Engineer: The target is an acyl carrier protein from an unclassified Streptomyces, with this sequence: MTMIANIDDLRAQIAGALEVEPEEVADEAHFTEELDFDSLMLLEVATRVEKKYGIPVDDVLVSGAQSLAELHAFVVSKTADESAA
The starting antibody Fv, with each chain (H: heavy, L: light) numbered sequentially, is: VH: EVQLVESGPALVKPTQTLTLTCSFSGFSVSTTGLIMSWIRQPPGKALEWLALISDIFGIEYITYSSSLKTRLTISKDTSKSQVVLTMTNMDPVDTATYYCARNLYDLDTLSLYFDLWGRGTLVTVSS VL: QPVLTQPPSASGTPGQRVTISCSGSSSNFARLVISWYQQVPGTAPKLLIYGNNKRASGVPDRFSGSKSATSASLAISGLQSEDEADYYCAADARKRNYYTVFGGGTKLTVL

Here is the predicted structure of the unmutated complex.
């Protein structure tokens, strides 16, 4: 059974990687320019996405998502495509 | 085949700056990213981690051993498939074999490890 | 910065099981993730174990790793003469302020 991603679940994953409160991760906040992401934090977020939604880490990294909203749209797209197959 | 090769001077005088180059082949820095470390080992002594550079889609992270941070600079040149370490103000206690190593990321534990090591290059610091 | 303590030496005879310990001096050890490296004299280190207990590709089943809240162990069963080497544990620390710490190393002698 494929799960549709909840944006607040993704917010919690990102906040966990940043070690901040979920309220500090705005939907449109730019990961590197506004949230001070480095490459190891991006890798951790991509890993958490794979663990929860089954999307390979490399696919998450290649998506180029730079905000929670972009990452959520990517995850929804990938899980919906697999469900339709 | 993935390979790492260290190069640099075998002998350095005290106070001089050491520059070491790690040449890598058989993997790309494009989509999978690059995470590389430098480690040294004085003769007959333990391994000591020096520095890490990580680059994933142009986003970098650089960190240094806290005790050596003021003397170290790590950089990359992706056009030459190289990572470069510079260490200033060399002293005889810095005599060691210097290794470059590739880090990989373990998805289960969210941790880095050194999966591939170069052969190392001995640097002797002596007047 | 955590300190990883290993016994300076260990020994065994062919066919025996040997364990090498790696312990931390602080309460943070439980949060560390341990990897293990073999260094045959005159050569570069080689990965044996990562993620506390996962064998690297090509490493025989007789090598195994384990970890508790206070210590980690490398076990070598069916000891062979070519296992004579130095063994190092290493730990990762915090992602934002990443650094790696190595233990002091254990010289394994095969009698």
């Amino acid at each position: 059974m494929t799960m549709i991603a909840n944006i607040d679940d993704l917010r919690a994953q990102i906040a966990g990687a940043l070690e901040v409160e979920p309220e500090e991760v705005a939907d449109e906040a730019h990961f590197t320019e506004e949230l001070d992401f480095d490459s190891l934090m991006l890798l951790e977020v991509a890993t958490r996405v794979e663990k929860k939604y089954g999307i390979p880490v490399d696919d998450v990294l290649v998506s180029g998502a730079q905000s929670l909203a972009e990452l959520h749209a990517f995850v929804v797209s990938k899980t919906a495509d697999e469900s339709a197959a | 085949e993935v390979q790492l090769v260290e190069s640099g001077p075998a002998l350095v005088k005290p106070t001089q700056t050491l520059t070491l180059t790690c040449s890598f082949s058989g993997f790309s820095v494009s989509t999978t990213g690059l995470i590389m470390s430098w480690i040294r080992q004085p003769p007959g002594k333990a391994l000591e981690w020096l520095a890490l550079i990580s680059d994933i889609f142009g986003i970098e992270y650089i960190t240094y051993s806290s005790s050596l941070k003021t003397r170290l600079t790590i950089s990359k040149d992706t056009s030459k498939s190289q990572v470069v370490l510079t260490m200033t103000n060399m002293d005889p206690v810095d005599t060691a074999t210097y290794y470059c190593a590739r880090n990989l990321y373990d998805l289960d534990t969210l941790s880095l490890y050194f999966d591939l090591w170069g052969r190392g290059t001995l640097v002797t610091v002596s007047s | 910065q955590p300190v990883l303590t290993q016994p300076p030496s260990a020994s065994g005879t062919p066919g025996q099981r040997v364990t090498i310990s790696c312990s931390g001096s602080s309460s943070n050890f439980a949060r560390l993730v341990i990897s293990w490296y073999q260094q045959v004299p005159g050569t570069a280190p080689k990965l044996l174990i990562y993620g506390n207990n996962k064998r690297a590709s090509g490493v025989p089943d007789r090598f195994s790793g384990s970890k508790s809240a206070t210590s980690a162990s490398l076990a070598i069963s069916g000891l062979q003469s070519e296992d004579e080497a130095d063994y190092y544990c290493a730990a990762d620390a915090r992602k934002r302020n990443y650094y790696t710490v190595f233990g002091g190393g254990t010289k394994l002698t095969v009698l």
Every effect on binding discussed here comes from a computed score of the modelled interface, not from an experiment. The first mutant carries four replacements: H:I59S, H:E60D and H:Y61I in CDR-H2, and L:Y98L in CDR-L3. How does it fare?

Analyst: It is expected to hurt binding badly, so the baseline stays as it is. In the baseline, H:I59 lies against target T32, D38, S39 and L42, H:Y61 against D38 and L40, and L:Y98 against L40, while H:E60 only grazes D38 and S39. The mutant's predicted placement is too uncertain to read new contacts from. Serine offers far less greasy surface than isoleucine, which may be part of the problem, but four replacements came together and none can be singled out.

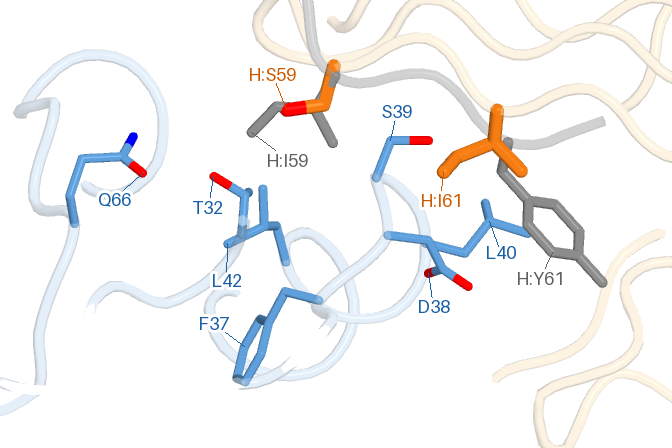
Close-up of H:Y61I and H:I59S, with the old side chains gray, the new ones orange and target residues including T32, D38, S39, L40 and L42 blue. In every panel, a dashed line is a polar contact in that particular model; a bond that most other predictions lack is treated as absent in the text.

Engineer: Take H:I35H in CDR-H1, with L:R94H and L:Y98Q in CDR-L3.

Analyst: Little change is expected, and the baseline is kept. L:Q98 still rests on target L40, as the tyrosine did. H:I35 and L:R94 were only marginal neighbours of the target, so there was little to lose at either. Elsewhere, L:K95 gains contact with E19, while H:I59 loses S39 and H:Y105 loses T47. The likely reading is that glutamine is long enough to stand in for tyrosine against L40.

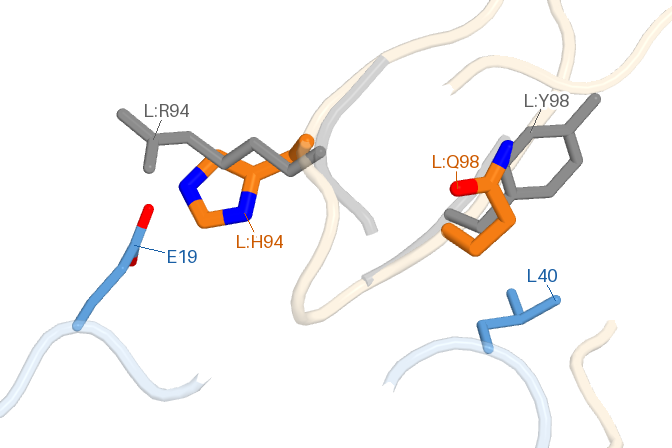
Close-up of L:R94H and L:Y98Q, with target residues E19 and L40.

Engineer: The next mutant has H:L107Y and H:D108E in CDR-H3, plus L:Y98P in CDR-L3.

Analyst: This one underperforms the baseline in silico and is not carried forward. Before the change, H:L107 packs against target T47 and V57, the backbone of H:D108 hydrogen-bonds to K51, and L:Y98 covers L40. Afterwards the model gives no trustworthy placement, so the new contacts can't be compared. Proline is rigid and much smaller than tyrosine, which may suit L40 poorly, though either heavy-chain replacement could also be responsible.

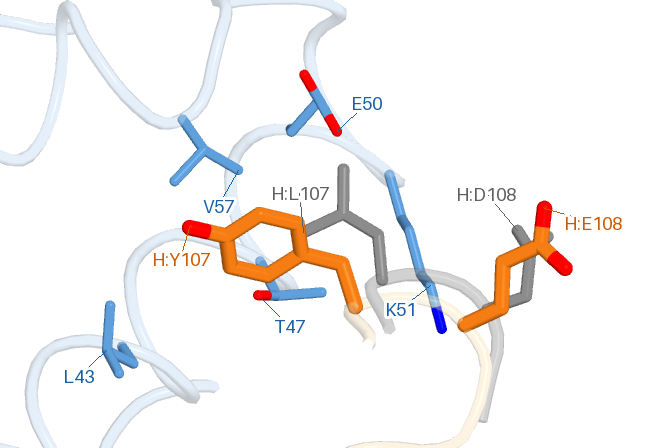
Close-up of H:L107Y and H:D108E, with target residues including T47, E50, K51 and V57.

Engineer: What about H:T31W in CDR-H1, with H:Y105T and H:L112V in CDR-H3?

Analyst: A large loss is predicted, and the baseline stands. H:Y105 sits on target L43 and T47, and H:L112 on L40; H:T31 has no steady contact. The mutant's placement is again too uncertain to interpret. Both CDR-H3 replacements shrink side chains that cover leucines, so lost greasy contact is a plausible cause, but the bulky tryptophan at H:31 can't be ruled out.

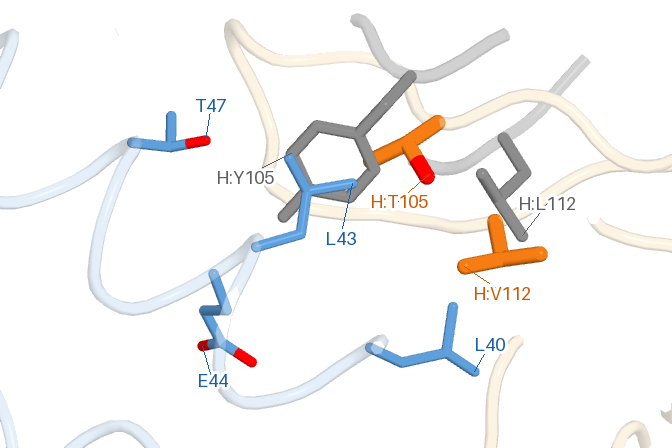
Close-up of H:Y105T and H:L112V, with target residues L40, L43, E44 and T47.

Engineer: Now H:D55Q and H:I59L in CDR-H2, combined with H:L107K in CDR-H3.

Analyst: This mutant outperforms the baseline in silico, so all three replacements are carried forward. H:L59 keeps every neighbour the isoleucine had: target T32, D38, S39 and L42. H:Q55 still only brushes S39. The clearest difference is at H:107, where lysine gives up V57, stays on T47 and forms a salt bridge with E50. That pairing of opposite charges is the likeliest source of the gain, although the three replacements were not tested apart.

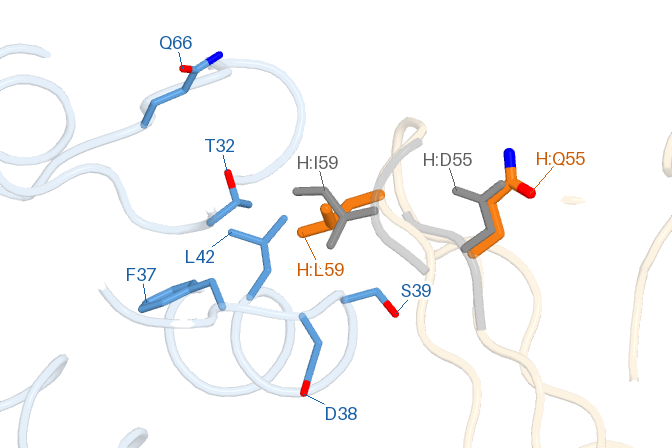
Close-up of H:I59L and H:D55Q, with target residues including T32, D38, S39 and L42.

Engineer: On that new baseline, try H:T31A in CDR-H1, H:F57G in CDR-H2 and H:D115A in CDR-H3.

Analyst: Binding is expected to improve again, and this becomes the baseline. The contacts don't readily say why. H:F57 had packed on target L61 and V62, whereas glycine merely grazes L42 and L61. H:A31 brushes D58 just as the threonine did, and H:115 touches nothing steadily in either version. H:L59 does gain contact with F37. Perhaps removing the bulky phenylalanine lets its neighbours settle better, but that is a guess.

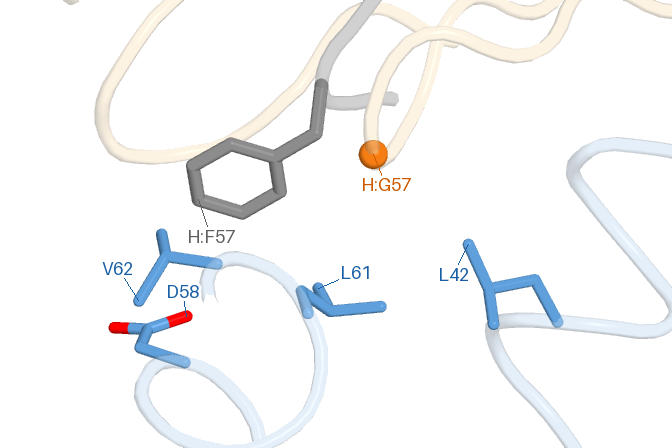
Close-up of H:F57G, with target residues L42, D58, L61 and V62.

Engineer: Consider H:Y105I and H:L110D in CDR-H3, with L:K95H in CDR-L3.

Analyst: The prediction is much worse, so the baseline is unchanged. H:I105 keeps target L43 but loses T47. H:L110 had packed on E44 and T47; aspartate only skims them and R48. On the light chain, L:K95 loses its salt bridge with E19 when it becomes histidine. Placing an acid beside the acidic E44 probably causes repulsion, but all three positions lose contact, so the blame may be shared.

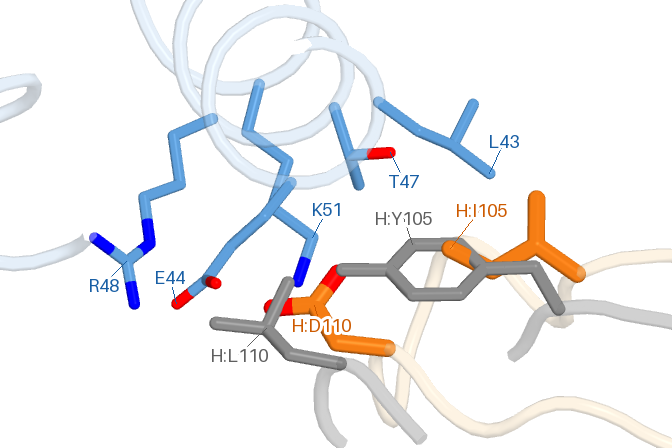
Close-up of H:L110D and H:Y105I, with target residues including L43, E44, T47 and R48.

Engineer: And H:A31S in CDR-H1, H:I56Y in CDR-H2 and H:Y105W in CDR-H3?

Analyst: It performs about level with the baseline in silico, so nothing is carried forward. H:Y56 covers the same target residues as the isoleucine: S39, L43 and L61. H:W105 holds L43, adds E44 and hydrogen-bonds to T47, while H:S31 still just brushes D58. Against that, H:L59 loses F37 and L:R96 loses M41. Tryptophan is, like tyrosine, a large aromatic with a polar group, which may be why it is tolerated.

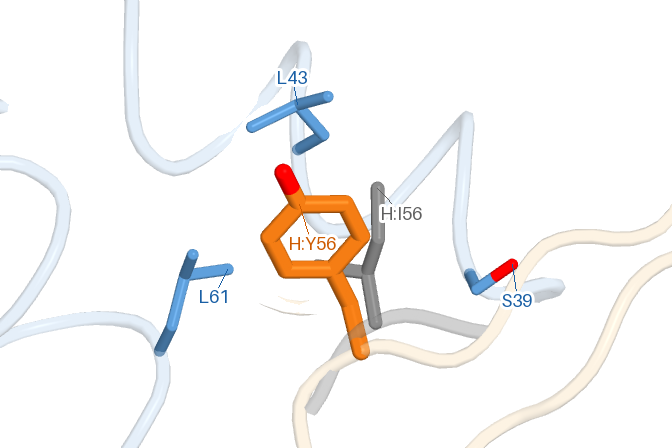
Close-up of H:I56Y, with target residues S39, L43 and L61.

Engineer: The next set is H:I35L in CDR-H1, H:L59S in CDR-H2, H:K107V in CDR-H3 and L:R96Y in CDR-L3.

Analyst: These are expected to hurt severely, and the baseline remains. It has H:L59 among target T32, F37, D38, S39 and L42, H:K107 in a salt bridge with E50, and L:R96 on M41; H:I35 is marginal. No reliable placement emerges for the mutant. Serine removes most of the greasy surface at H:59 and valine removes the charge facing E50. Either could matter, and the data don't separate them.

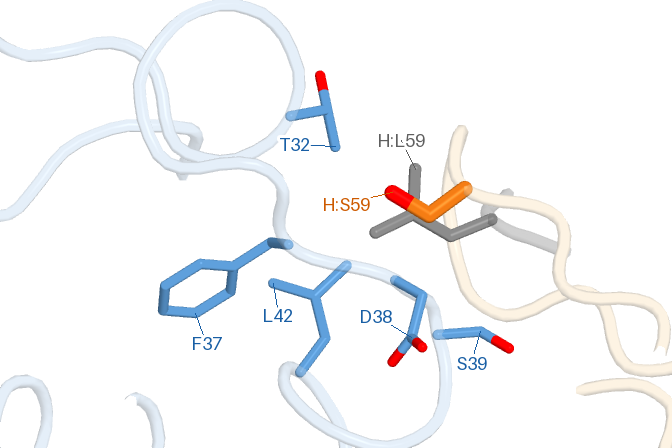
Close-up of H:L59S, with target residues T32, F37, D38, S39 and L42.

Engineer: How about H:I56S in CDR-H2, H:Y105V in CDR-H3 and L:R96K in CDR-L3?

Analyst: The mutant underperforms in silico, and the baseline holds. H:S56 keeps target L61 but loses S39 and L43. H:V105 keeps L43 but loses T47, and L:K96 no longer holds M41. The backbone hydrogen bond from H:D108 to K51 goes too. The simplest inference is that the two smaller heavy-chain side chains cover too little of the target, with their separate shares unknown.

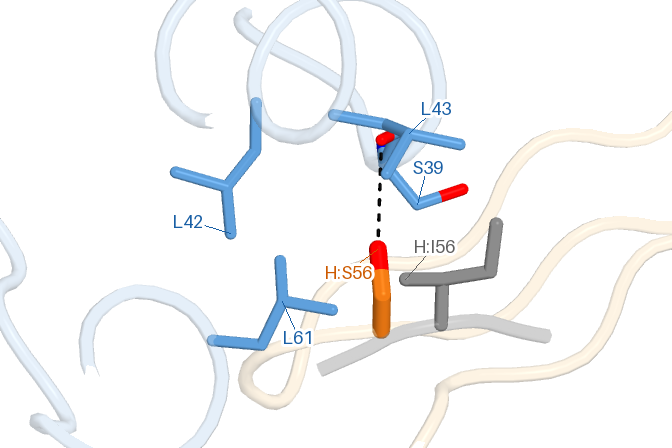
Close-up of H:I56S, with target residues S39, L42, L43 and L61.

Engineer: Next come H:L110M in CDR-H3, L:F29I and L:R31S in CDR-L1, and L:Y99Q in CDR-L3.

Analyst: No real difference is predicted, so the baseline is retained. H:M110 stays on target E44 and T47 and adds R48, as might be expected when one flexible, greasy side chain replaces another. L:R31 gives up a salt bridge with E19, apparently at no net cost. L:29 and L:99 have no steady contact before or after. The backbone hydrogen bonds of H:K107 and H:D108 to K51 also disappear, as does the L:R96 contact with M41.

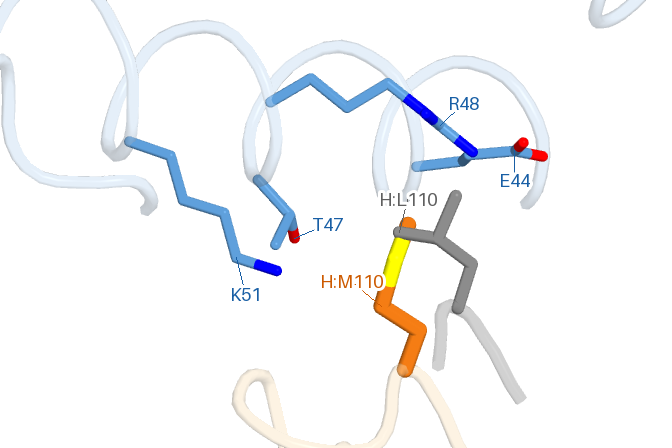
Close-up of H:L110M, with target residues E44, T47, R48 and K51.

Engineer: What do H:L52V and H:I56Y in CDR-H2 do alongside H:Y105F in CDR-H3?

Analyst: Together they are expected to hurt, and the baseline is kept. H:Y56 packs on target L42, L43 and L61, giving up S39. H:F105 covers L40 and L43 but loses T47, and H:V52 remains peripheral. H:L59 also loses F37, H:L112 loses L40, and the H:D108 bond to K51 is gone. H:I56Y was also part of a mutant predicted to be neutral, so suspicion leans towards the other two; phenylalanine lacks tyrosine's polar hydroxyl.

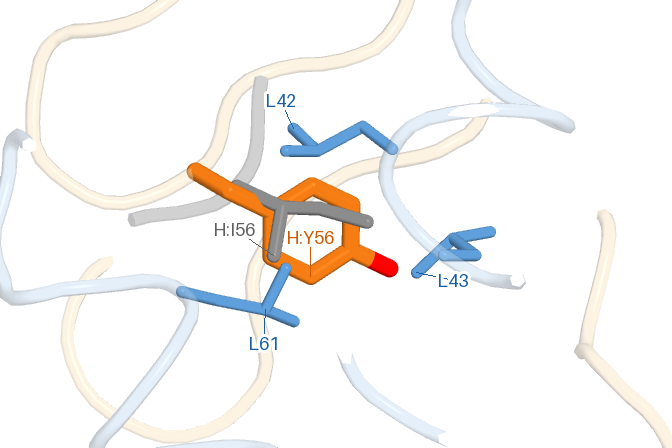
Close-up of H:I56Y, with the old binder laid onto the new pose and target residues L42, L43 and L61.

Engineer: Now three CDR-H2 replacements: H:L52F, H:G57L and H:E60W.

Analyst: A severe loss is predicted, so none is adopted. Yet two of them add contact: H:F52 now packs on target L40 and H:L57 on L61, while H:W60 skims D38 and S39 as the glutamate did. The costs appear elsewhere, where H:L59 loses F37, H:L110 loses E44 and H:D108 loses its bond to K51. All three replacements add bulk, so crowding that disturbs better-placed neighbours is a reasonable inference.

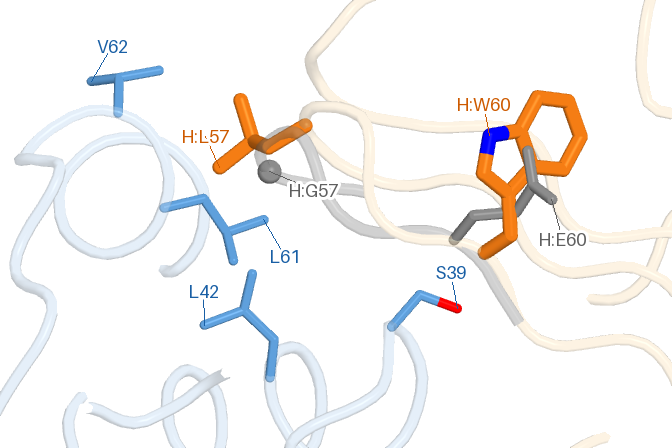
Close-up of H:G57L and H:E60W, with target residues S39, L42, L61 and V62.

Engineer: Try H:D108Q in CDR-H3, L:R31Y in CDR-L1 and L:Y98V in CDR-L3.

Analyst: The predicted effect is negligible, and the baseline doesn't move. That is notable given what goes: the H:D108 backbone bond to target K51, the L:R31 salt bridge with E19, the L:Y98 packing on L40, and contacts of H:K107 with K51 and H:L112 with L40. One gain is a backbone-to-backbone hydrogen bond between H:E60 and S39, which may offset some of the loss. These peripheral contacts seem individually dispensable.

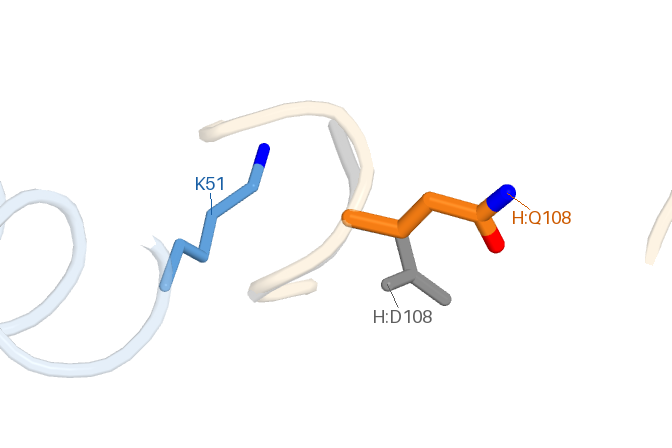
Close-up of H:D108Q, with target residue K51.

Engineer: The next mutant combines H:I35M in CDR-H1, H:I56F and H:G58I in CDR-H2, and H:T109Y in CDR-H3.

Analyst: It outperforms the baseline in silico, and all four replacements are carried forward. H:F56 packs on target S39 and L61, letting go of L43. H:I58 packs on Q66, where glycine had reached nothing. H:M35 is still marginal, and H:Y109 has no steady contact. Around them, H:L59 trades T32 for F31, H:Y105 trades T47 for V57, and H:E60 gains a backbone-to-backbone hydrogen bond with S39, though H:K107 loses its backbone bond to K51. The added greasy surface at H:56 and H:58 probably helps, but the credit can't be divided.

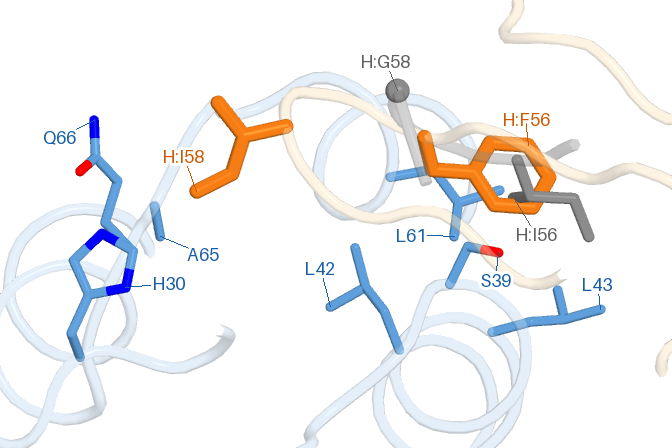
Close-up of H:I56F and H:G58I, with target residues including S39, L43, L61 and Q66.

Engineer: On this baseline, what happens with H:S54I and H:F56L in CDR-H2 plus H:Y105A and H:L110M in CDR-H3?

Analyst: Binding is expected to suffer greatly, so the baseline stays. There, H:S54 hydrogen-bonds to target S39 through both its backbone and its side chain, H:F56 packs on S39 and L61, and H:Y105 reaches L43, V57 and L61 and hydrogen-bonds to D58. The mutant has no dependable placement. Alanine strips away nearly all of tyrosine's surface and its hydroxyl, and isoleucine can't make serine's side-chain hydrogen bond. H:L110M looks less suspect, having appeared in a neutral mutant.

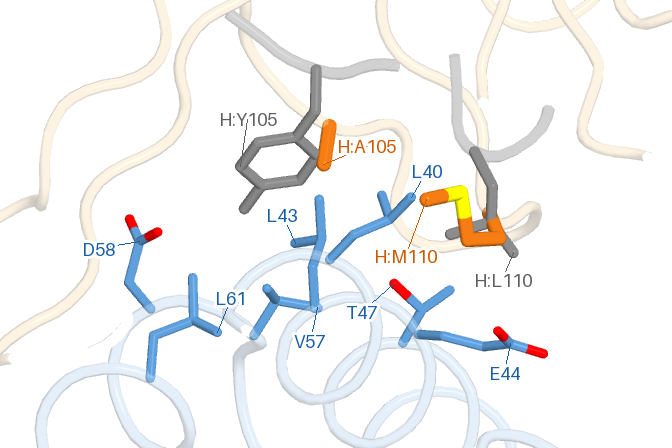
Close-up of H:L110M and H:Y105A, with target residues including L43, E44, T47, V57, D58 and L61.

Engineer: And H:A31L in CDR-H1 with H:S54N and H:L59R in CDR-H2?

Analyst: This mutant falls far below the baseline in silico and is set aside. The binder shifts on the target. H:L59 had packed on F31, F37, D38, S39 and L42; arginine instead reaches Q66 and the backbone of G64. H:N54 keeps a side-chain hydrogen bond to S39 but loses the backbone one, and H:L31 still only grazes V62. H:I58 loses Q66, and H:E60 its bond to S39. A charged side chain probably suits the greasy patch around F31, F37 and L42 badly, though H:S54N may contribute.

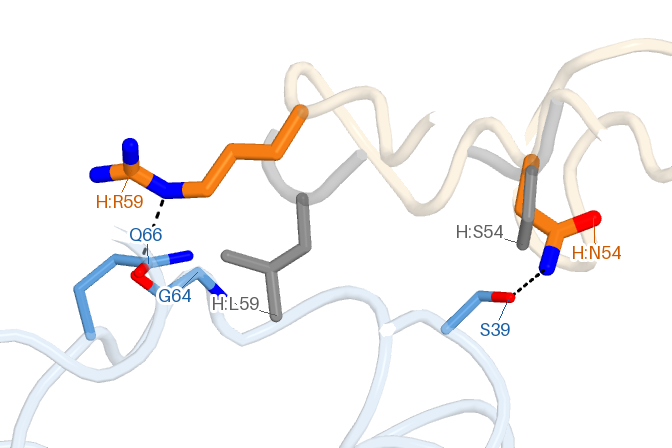
Close-up of H:L59R and H:S54N, with the old binder laid onto the new pose and target residues S39, G64 and Q66.

Engineer: Which design ends up on top?

Analyst: The last baseline, the one that took in H:I35M, H:I56F, H:G58I and H:T109Y on top of the six earlier replacements. It is predicted to be far better than the starting Fv, and its modelled interface is confident.
The final sequence is: VH: EVQLVESGPALVKPTQTLTLTCSFSGFSVSATGLMMSWIRQPPGKALEWLALISQFGILEYITYSSSLKTRLTISKDTSKSQVVLTMTNMDPVDTATYYCARNLYDKDYLSLYFALWGRGTLVTVSS VL: QPVLTQPPSASGTPGQRVTISCSGSSSNFARLVISWYQQVPGTAPKLLIYGNNKRASGVPDRFSGSKSATSASLAISGLQSEDEADYYCAADARKRNYYTVFGGGTKLTVL

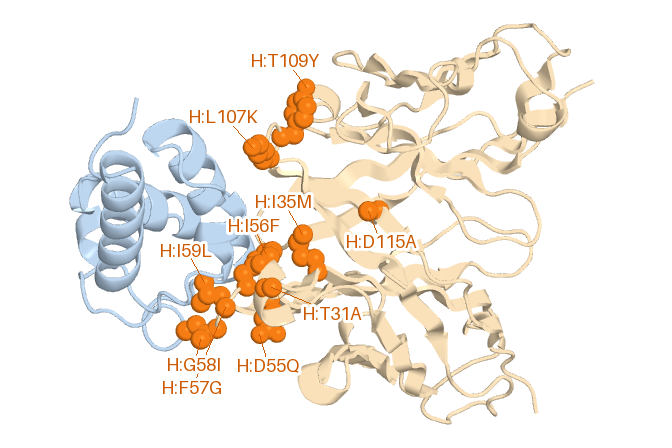
The whole final complex, with the target pale blue, the binder pale orange and the side chains that differ from the start shown as orange spheres.

Engineer: So what does this target want from a binder?

Analyst: The predictions favor a CDR-H2 that fits closely around target S39 and its greasy neighbours. H:59 should be leucine or isoleucine; every mutant with serine or arginine there fares far worse, always in company. H:54 is best left as serine, which bonds to S39. H:56 favors a broad greasy or aromatic side chain, with phenylalanine in the best design and serine in a poorer one. H:57 seems to prefer glycine over bulk, and isoleucine at H:58 can use Q66.

In CDR-H3, keep H:105 a large aromatic with a polar group: tyrosine is best supported and tryptophan is tolerated, while smaller side chains and phenylalanine all appear in weaker mutants. Lysine at H:107 suits the acidic E50. H:110 should be greasy, leucine or perhaps methionine, and not an acid beside E44.

The light chain looks more forgiving. L:98 accepts glutamine or valine in neutral mutants, and the L:R31 salt bridge with E19 appears dispensable. Most of these replacements were tested in groups, so treat each preference as a lead to test singly, not a settled rule.